# Designing a minibinder for RNA polymerase III subunit RPC9

The target is DNA-directed RNA polymerase III subunit RPC9, or possibly one domain of it, from the fungal family Teratosphaeriaceae. Its site is mostly helical and mixes acidic, basic and hydrophobic side chains. All structures and binding outcomes here are computed predictions, not measurements.

Target sequence: MKILDAGTEPLSNVDVLRWIKAKREQHAAEDKDDRKANRKPTQRPQNFLDALEKHERVLESNAYPYTNNPDSYNNYKAMEELDNKIVDRIISPLNESYRGSGMTAEELEKTLGKEHEAKSLTETEHLMIYNHAPKAVEMLQPMIENVEERFTAEEQETLVEAIKETYRQSEK

Starting binder: SIARLLRRVAHFLEQVEDGYRPLTSEFSRFLQQLEVILEAARANGDSEEDIRAVEAAIEAVRAAKEAHERQ

Backbone model:
Amino acid sequence: MKILDAGTEPLSNVDVLRWIKAKREQHAAEDKDDRKANRKPTQRPQNFLDALEKHERVLESNAYPYTNNPDSYNNYKAMEELDNKIVDRIISPLNESYRGSGMTAEELEKTLGKEHEAKSLTETEHLMIYNHAPKAVEMLQPMIENVEERFTAEEQETLVEAIKETYRQSEK
Amino acid sequence: SIARLLRRVAHFLEQVEDGYRPLTSEFSRFLQQLEVILEAARANGDSEEDIRAVEAAIEAVRAAKEAHERQ
């Protein structure tokens, strides 16, 4: 059974949960209107309703960061906030290490271009982190492609702290 | 050469003008790279033409970032 057709863009876990709740509210409103008008209530397939309920229970699990951190997930700017921290805490110190190095502009363009590309999270990586907000360095590998090649061990620790500060504000 | 970076900046700004909605940090990444390169170009005595081109790119990215943040 097809519950969602998100078309061409991926949905976060909180987007799916929000859709499920809105759909249930829609059904409740339709049933209330039908009762007031003495119309037969809409019969909806039970296996569709069971699938919605099952997905809602999974998505409301305490294992997900938005369940215990609603303030971190009350808008969609958290990915931008995380990436700003990556720039401030990883990219900026990297750039400072090259100031006064004696390298030519051409050498710097090549070197920094590669470093910046390596440390740029993809949309998919941002979405994985948004959904799971890892609390430990070992959890980065399933979410960030080639993380050990792209980030030093120190940078990986910095990244986990930035993730916790961004997505787990209520978990101190 | 710095020409490749300048072409990447111009392409990025054209995409933003055409409706691409980047993270604000993408502007910051370009600005930080351009500023490090500008400093090196000045220290190494690169041509005034190259220095002015990098300075113009910095100003263009700053203006685009400010416009983006207002949206």
């Amino acid at each position: 059974m097809k519950i969602l057709d998100a078309g061409t863009e991926p949905l976060s876990n909180v987007d799916v949960l929000r859709w499920i709740k809105a759909k249930r509210e829609q059904h409740a409103a339709e049933d209330k209107d039908d009762r007031k008008a003495n119309r037969k209530p809409t019969q909806r397939p039970q296996n569709f309703l069971d699938a919605l309920e099952k997905h809602e229970r999974v998505l409301e699990s305490n294992a997900y960061p938005y369940t215990n951190n609603p303030d971190s997930y009350n808008n969609y700017k958290a990915m931008e906030e995380l990436d700003n921290k990556i720039v401030d805490r990883i990219i900026s110190p990297l750039n400072e290490s090259y100031r006064g190095s004696g390298m030519t502009a051409e050498e710097l363009e090549k070197t920094l271009g590669k470093e910046h590309e390596a440390k740029s999270l993809t949309e998919t990586e941002h979405l994985m982190i948004y959904n799971h907000a890892p609390k430990a360095v070992e959890m980065l590998q399933p979410m960030i492609e080639n993380v050990e090649e792209r980030f030093t061990a120190e940078e990986q620790e910095t990244l986990v702290e930035a993730i916790k500060e961004t997505y787990r504000q209520s978990e101190k | 050469s710095i020409a490749r970076l300048l072409r990447r900046v111009a392409h990025f700004l054209e995409q933003v003008e055409d409706g691409y909605r980047p993270l604000t940090s993408e502007f910051s990444r370009f600005l930080q790279q351009l500023e490090v390169i500008l400093e090196a170009a000045r220290a190494n005595g690169d041509s005034e033409e190259d220095i002015r081109a990098v300075e113009a790119a910095i100003e263009a990215v700053r203006a685009a970032k400010e416009a983006h943040e207002r949206q």

The binder has three helices and 71 residues, so any higher residue number belongs to the target. Each mutant changes the binder and is compared with the reference, the best design so far.

## L to K at position 5, R to Q at position 29

How does the mutant fare with lysine in helix 1 and glutamine in helix 2?

The pair is predicted to be very harmful. Binder R29 forms a salt bridge with target D83 and hydrogen bonds to S120 and the K119 backbone. The shorter, neutral glutamine gives these up for contacts with I91 and H116. Binder K5 sits closer against E109 than leucine does, apparently without compensating.

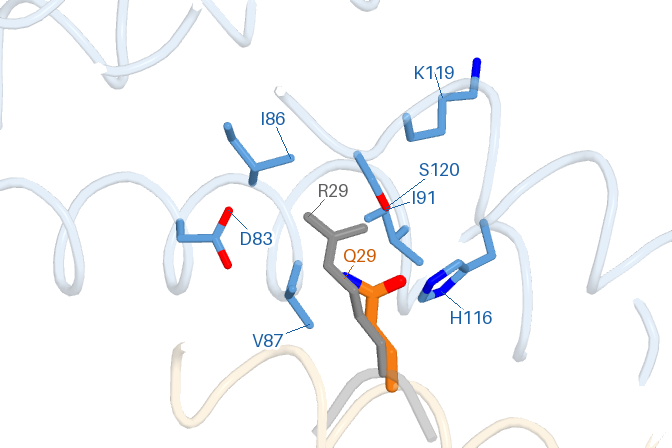
R to Q at position 29 near target D83, H116 and S120, with the old side chain gray, the new one orange and target residues blue. These views use one predicted model apiece and draw its polar contacts as dashes; the discussion ignores those that don't recur across predictions.

## E to Q at position 35, I to R at position 37

What follows from removing an acid and adding a base on helix 2?

These changes are predicted to be severely harmful, leaving no reliable binding pose. Binder E35 only grazes target R99, whereas I37 rests on A105, L108 and E109. A long, charged arginine may suit that partly hydrophobic patch poorly.

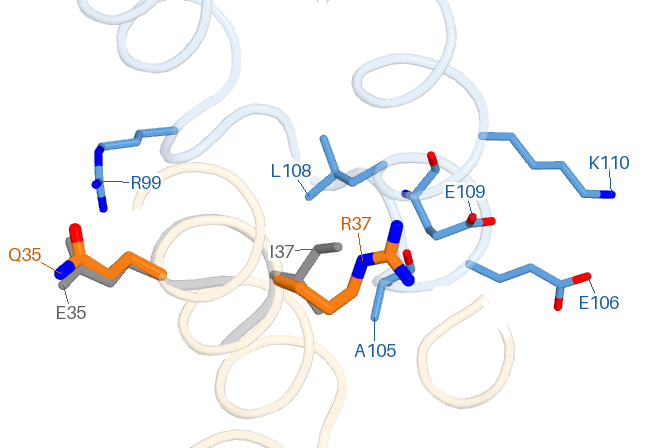
I to R at position 37 and E to Q at position 35, overlaid on the earlier pose near target R99, L108 and E109.

## L to H at position 5, L to I at position 23, E to D at position 39

What happens when helix 1, the following loop and helix 2 change together?

The combination is predicted to be very harmful, and the model cannot place it confidently. In the reference, binder L5 brushes target E109, L23 lies against E80 and D83, and E39 pairs with R99. Without a pose, the cause stays unclear.

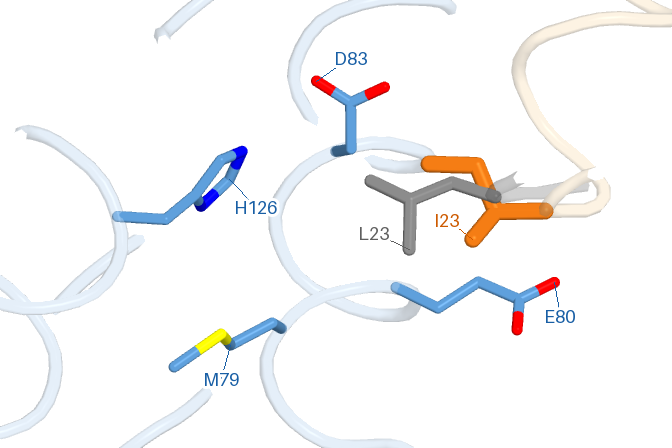
L to I at position 23 near target M79, E80 and D83.

## L to F at position 23, S to Q at position 25

How do larger side chains fare in the loop and early in helix 2?

Together they are predicted to be strongly harmful. Binder F23 reaches target M79 but leaves D83. Q25 trades serine's hydrogen bond to D83 for one to N84, and binder R29 loses its bond to K119. The added bulk may disturb the fit around D83.

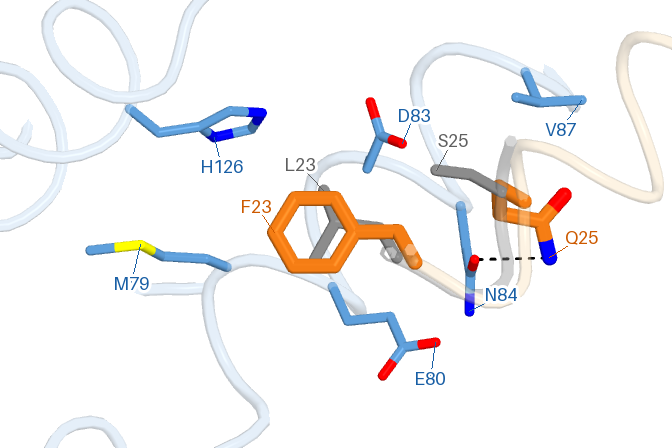
L to F at position 23 and S to Q at position 25 near target M79, D83 and N84.

## L to H at position 23, R to L at position 29, Q to E at position 32

What comes of a loop histidine alongside leucine and glutamate in helix 2?

This set is predicted to be very harmful and yields no trustworthy pose. Leucine cannot make the salt bridge of binder R29, and E32 puts a charge where glutamine touches target S92 and hydrogen bonds to N95. Either could matter, as could replacing the leucine beside E80.

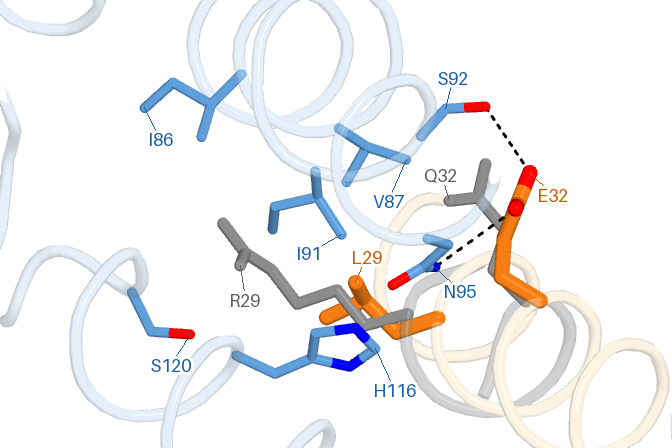
R to L at position 29 and Q to E at position 32 near target V87, S92 and N95.

## S to R at position 25, V to S at position 36

What if one helix 2 side chain grows while another shrinks?

The result is predicted to be severely harmful, with no dependable pose. Arginine may be too large for serine's place against target D83 and N84, despite its complementary charge. Binder S36 also offers less hydrophobic surface than the valine resting on N95 and L112.

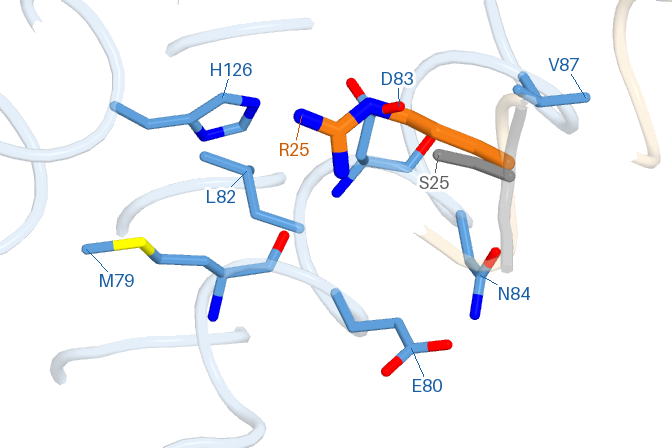
S to R at position 25, overlaid on the earlier pose near target D83 and N84.

## R to K at position 8, L to F at position 23

How does lysine in helix 1 combine with phenylalanine in the loop?

The pair is predicted to be helpful, and this mutant becomes the reference. Binder F23 keeps leucine's contacts with target E80 and D83 and adds M79 and H126. R8 only skims E109 and K8 has no steady contact here, so the broad ring is the likelier contributor. This casts suspicion on Q25 in the earlier F23 mutant, though neither change is isolated.

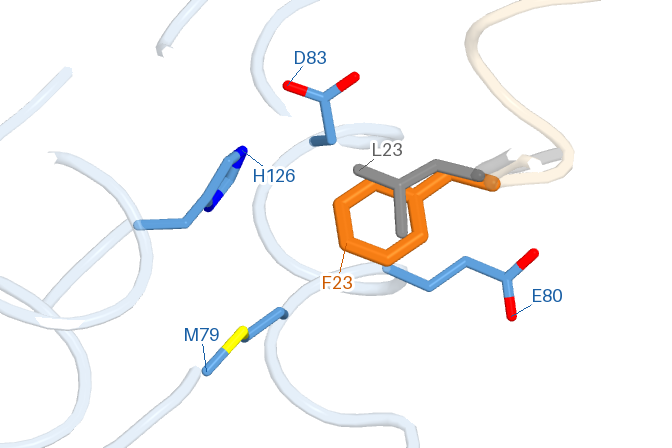
L to F at position 23 near target M79, E80, D83 and H126.

## R to V at position 4, E to M at position 39

What is the effect of making two charged helical positions hydrophobic?

Doing so is predicted to be harmful. Binder M39 still touches target R99 but cannot form glutamate's salt bridge, a plausible cost. V4 settles against E109, which arginine only grazes in this reference.

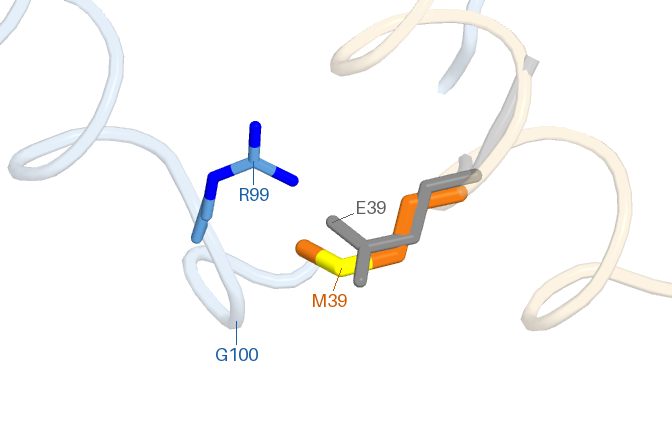
E to M at position 39 near target R99 and G100.

## R to N at position 29, V to N at position 36

How do two asparagines fare in helix 2?

They are predicted to be highly harmful. Binder N29 loses arginine's links to target D83, V87 and S120 and merely brushes H116. N36 makes no steady contact where valine meets N95, L108 and L112. Both charge pairing and hydrophobic packing disappear.

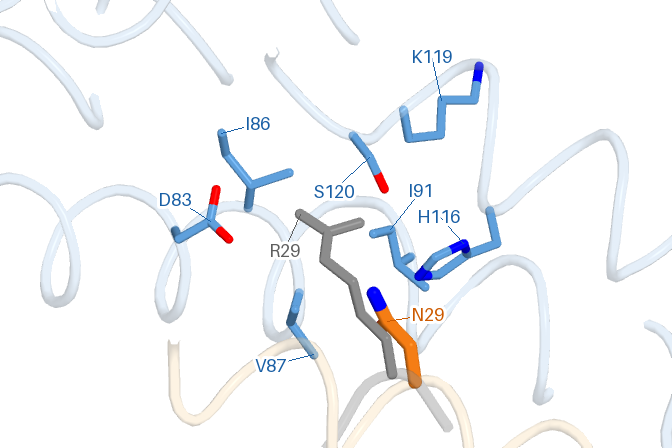
R to N at position 29 near target D83, V87, H116 and S120.

## S to R at position 1, R to H at position 29

What does arginine at the N-terminus do alongside histidine in helix 2?

This mutant's changes are predicted to be harmful. Binder H29 meets target I91 and hydrogen bonds to H116, abandoning D83 and S120. Position 1 moves its backbone hydrogen bond from E109 to E106. Helix 1 gains contacts with E109, apparently too little to offset the lost salt bridge.

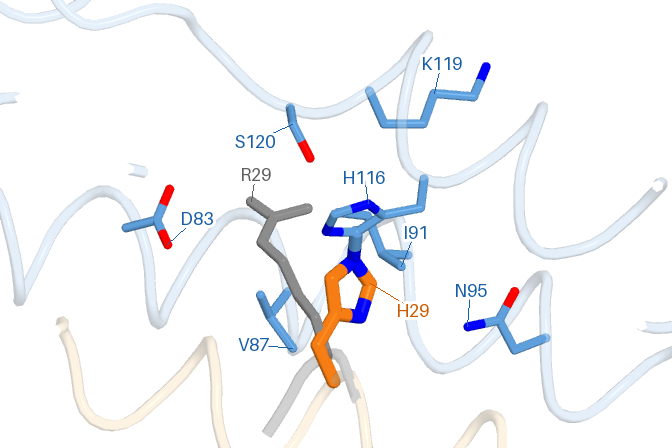
R to H at position 29 near target D83, I91 and H116.

## S to G at position 25, E to D at position 39, N to H at position 44

What follows from glycine, aspartate and histidine along helix 2?

The trio is predicted to be helpful, and all three changes enter the reference. Binder G25 loses serine's hydrogen bond to target D83 but keeps a backbone bond to N84, while binder P22 and F23 now reach Y76. Removing the side chain may allow a closer fit.

Binder D39 retains the R99 salt bridge. H44 replaces asparagine's bond to the M103 backbone with one to G102 and lies against G102 and T104. No single change can take the credit.

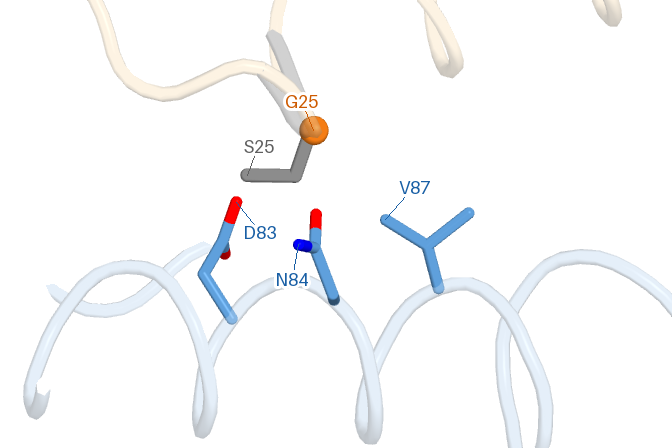
S to G at position 25, with the old binder overlaid on the new pose near target D83, N84 and V87.

## I to V at position 2, E to A at position 59

How do smaller side chains in helices 1 and 3 fare?

They are predicted to be harmless but bring no gain, so the reference stays. Binder V2 touches target A105 as isoleucine does, and neither residue at position 59 makes steady contact.

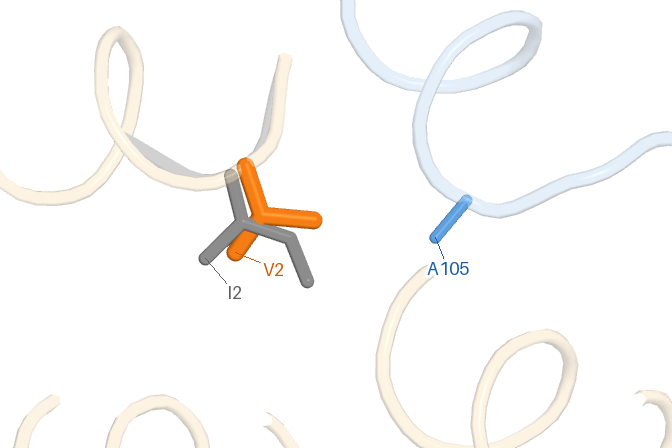
I to V at position 2 near target A105.

## L to A at position 13, R to M at position 21, A to E at position 40

What results from alanine in helix 1, methionine in the loop and glutamate in helix 2?

These changes are predicted to be very harmful. The pose shifts, and binder positions 21 to 23 lose target Y76. Binder A40 lightly touches M103 through A105 and L108. The larger glutamate bonds to the G100 backbone and presses on L108, perhaps displacing the helix. Position 13 has no steady target contact, though losing leucine might loosen the binder's fold.

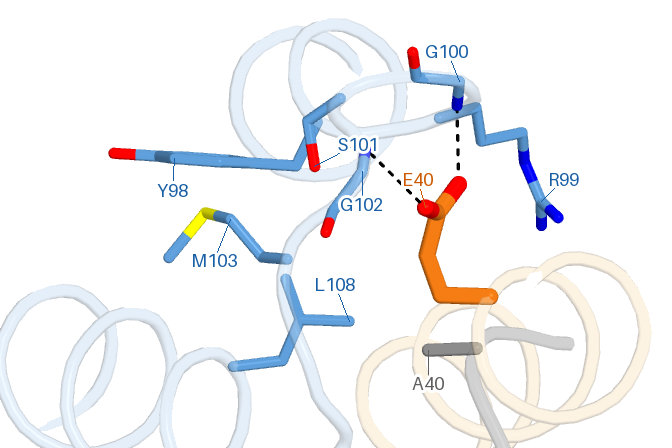
A to E at position 40 near target G100, M103 and L108.

## F to R at position 23, R to S at position 29

What if the loop gains an arginine while helix 2 loses one?

The exchange is predicted to be strongly harmful. In a shifted pose, binder R23 forms a salt bridge with target E123 but lacks the ring's contacts with Y76 and E80. S29 bonds only to H116. The new charge pair does not appear to replace the one lost at D83.

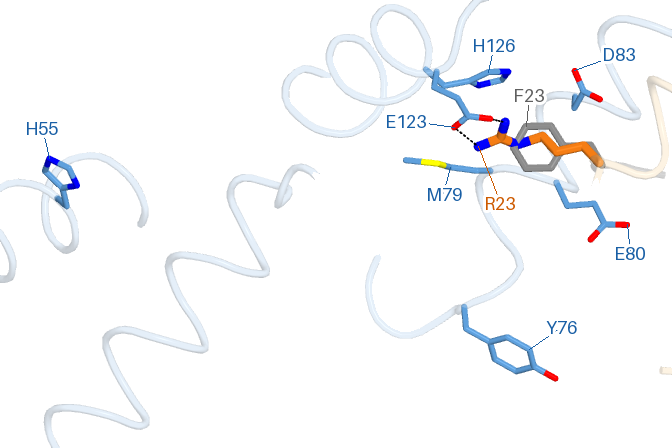
F to R at position 23 near target Y76, E80, E123 and H126.

## H to R at position 11, E to Q at position 26

How does the mutant respond to greater positive charge across helices 1 and 2?

The pair is predicted to be harmless, with no advantage, and is not kept. Binder position 11 has no steady contact either way, and both residues at position 26 only graze target D83.

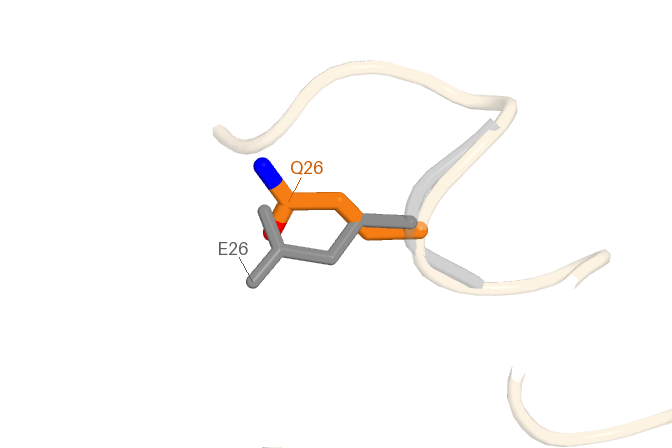
E to Q at position 26, with no target residue close enough to be drawn.

## E to Q at position 14, D to K at position 46

What comes of replacing acids in helix 1 and the loop after helix 2?

Replacing them is predicted to be neutral, leaving the reference in place. The pose shifts, binder Q14 newly touches target W19, and K46 pairs with E106 where aspartate only brushes A105. The contacts do not explain the lack of gain.

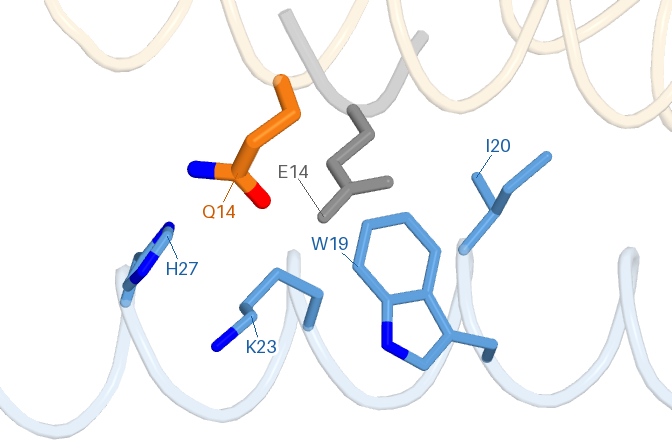
E to Q at position 14 near target W19, I20 and K23.

## Q to M at position 15, E to L at position 69

How do added hydrophobic side chains fare in helices 1 and 3?

They are predicted to be harmless without helping, and are not adopted. Neither binder position steadily touches the target before or after, which probably explains the unchanged outcome.

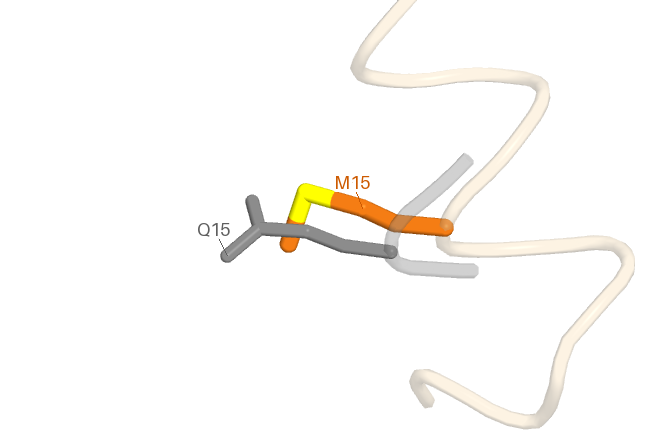
Q to M at position 15, with no target residue close enough to be drawn.

## The best design

The best design carries K8, F23, G25, D39 and H44. It is predicted to be far better than the start, with a confidently modelled interface in which binder K8 also forms a salt bridge with target E109.

Final binder: SIARLLRKVAHFLEQVEDGYRPFTGEFSRFLQQLEVILDAARAHGDSEEDIRAVEAAIEAVRAAKEAHERQ

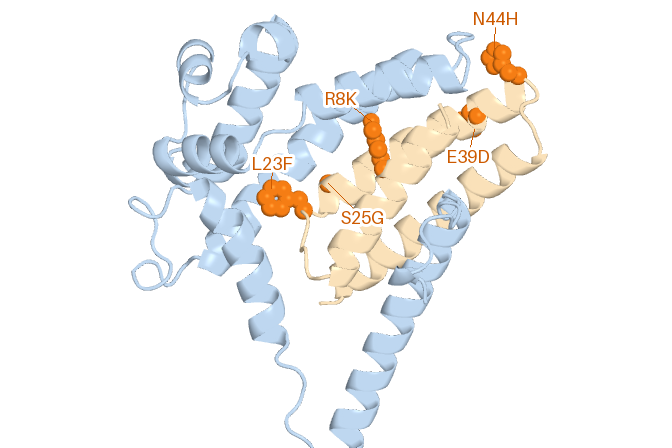
The whole final complex, with the target pale blue, the binder pale orange and side chains that differ from the start as orange spheres.

## What this target wants from a binder

The predictions favor an interface carried by helix 2 and the loop before it, although every mutant combines changes, so individual preferences are inferred. Binder position 29 favors arginine, which links target D83, K119 and S120. Every mutant replacing it does worse. Position 23 favors an aromatic ring against Y76, M79 and H126, and position 25 a tiny residue beside N84.

Further along, the predictions favor keeping Q32 for hydrogen bonds to S92 and N95, hydrophobic side chains at 36 and 37 against L108 and L112, and an acid at 39 for R99. Position 40 appears best kept small, and histidine at 44 suits the target loop around G102. They argue against bulk at 25 and 40, polar replacements at 36 and 37, and giving up the charges at 29 and 39.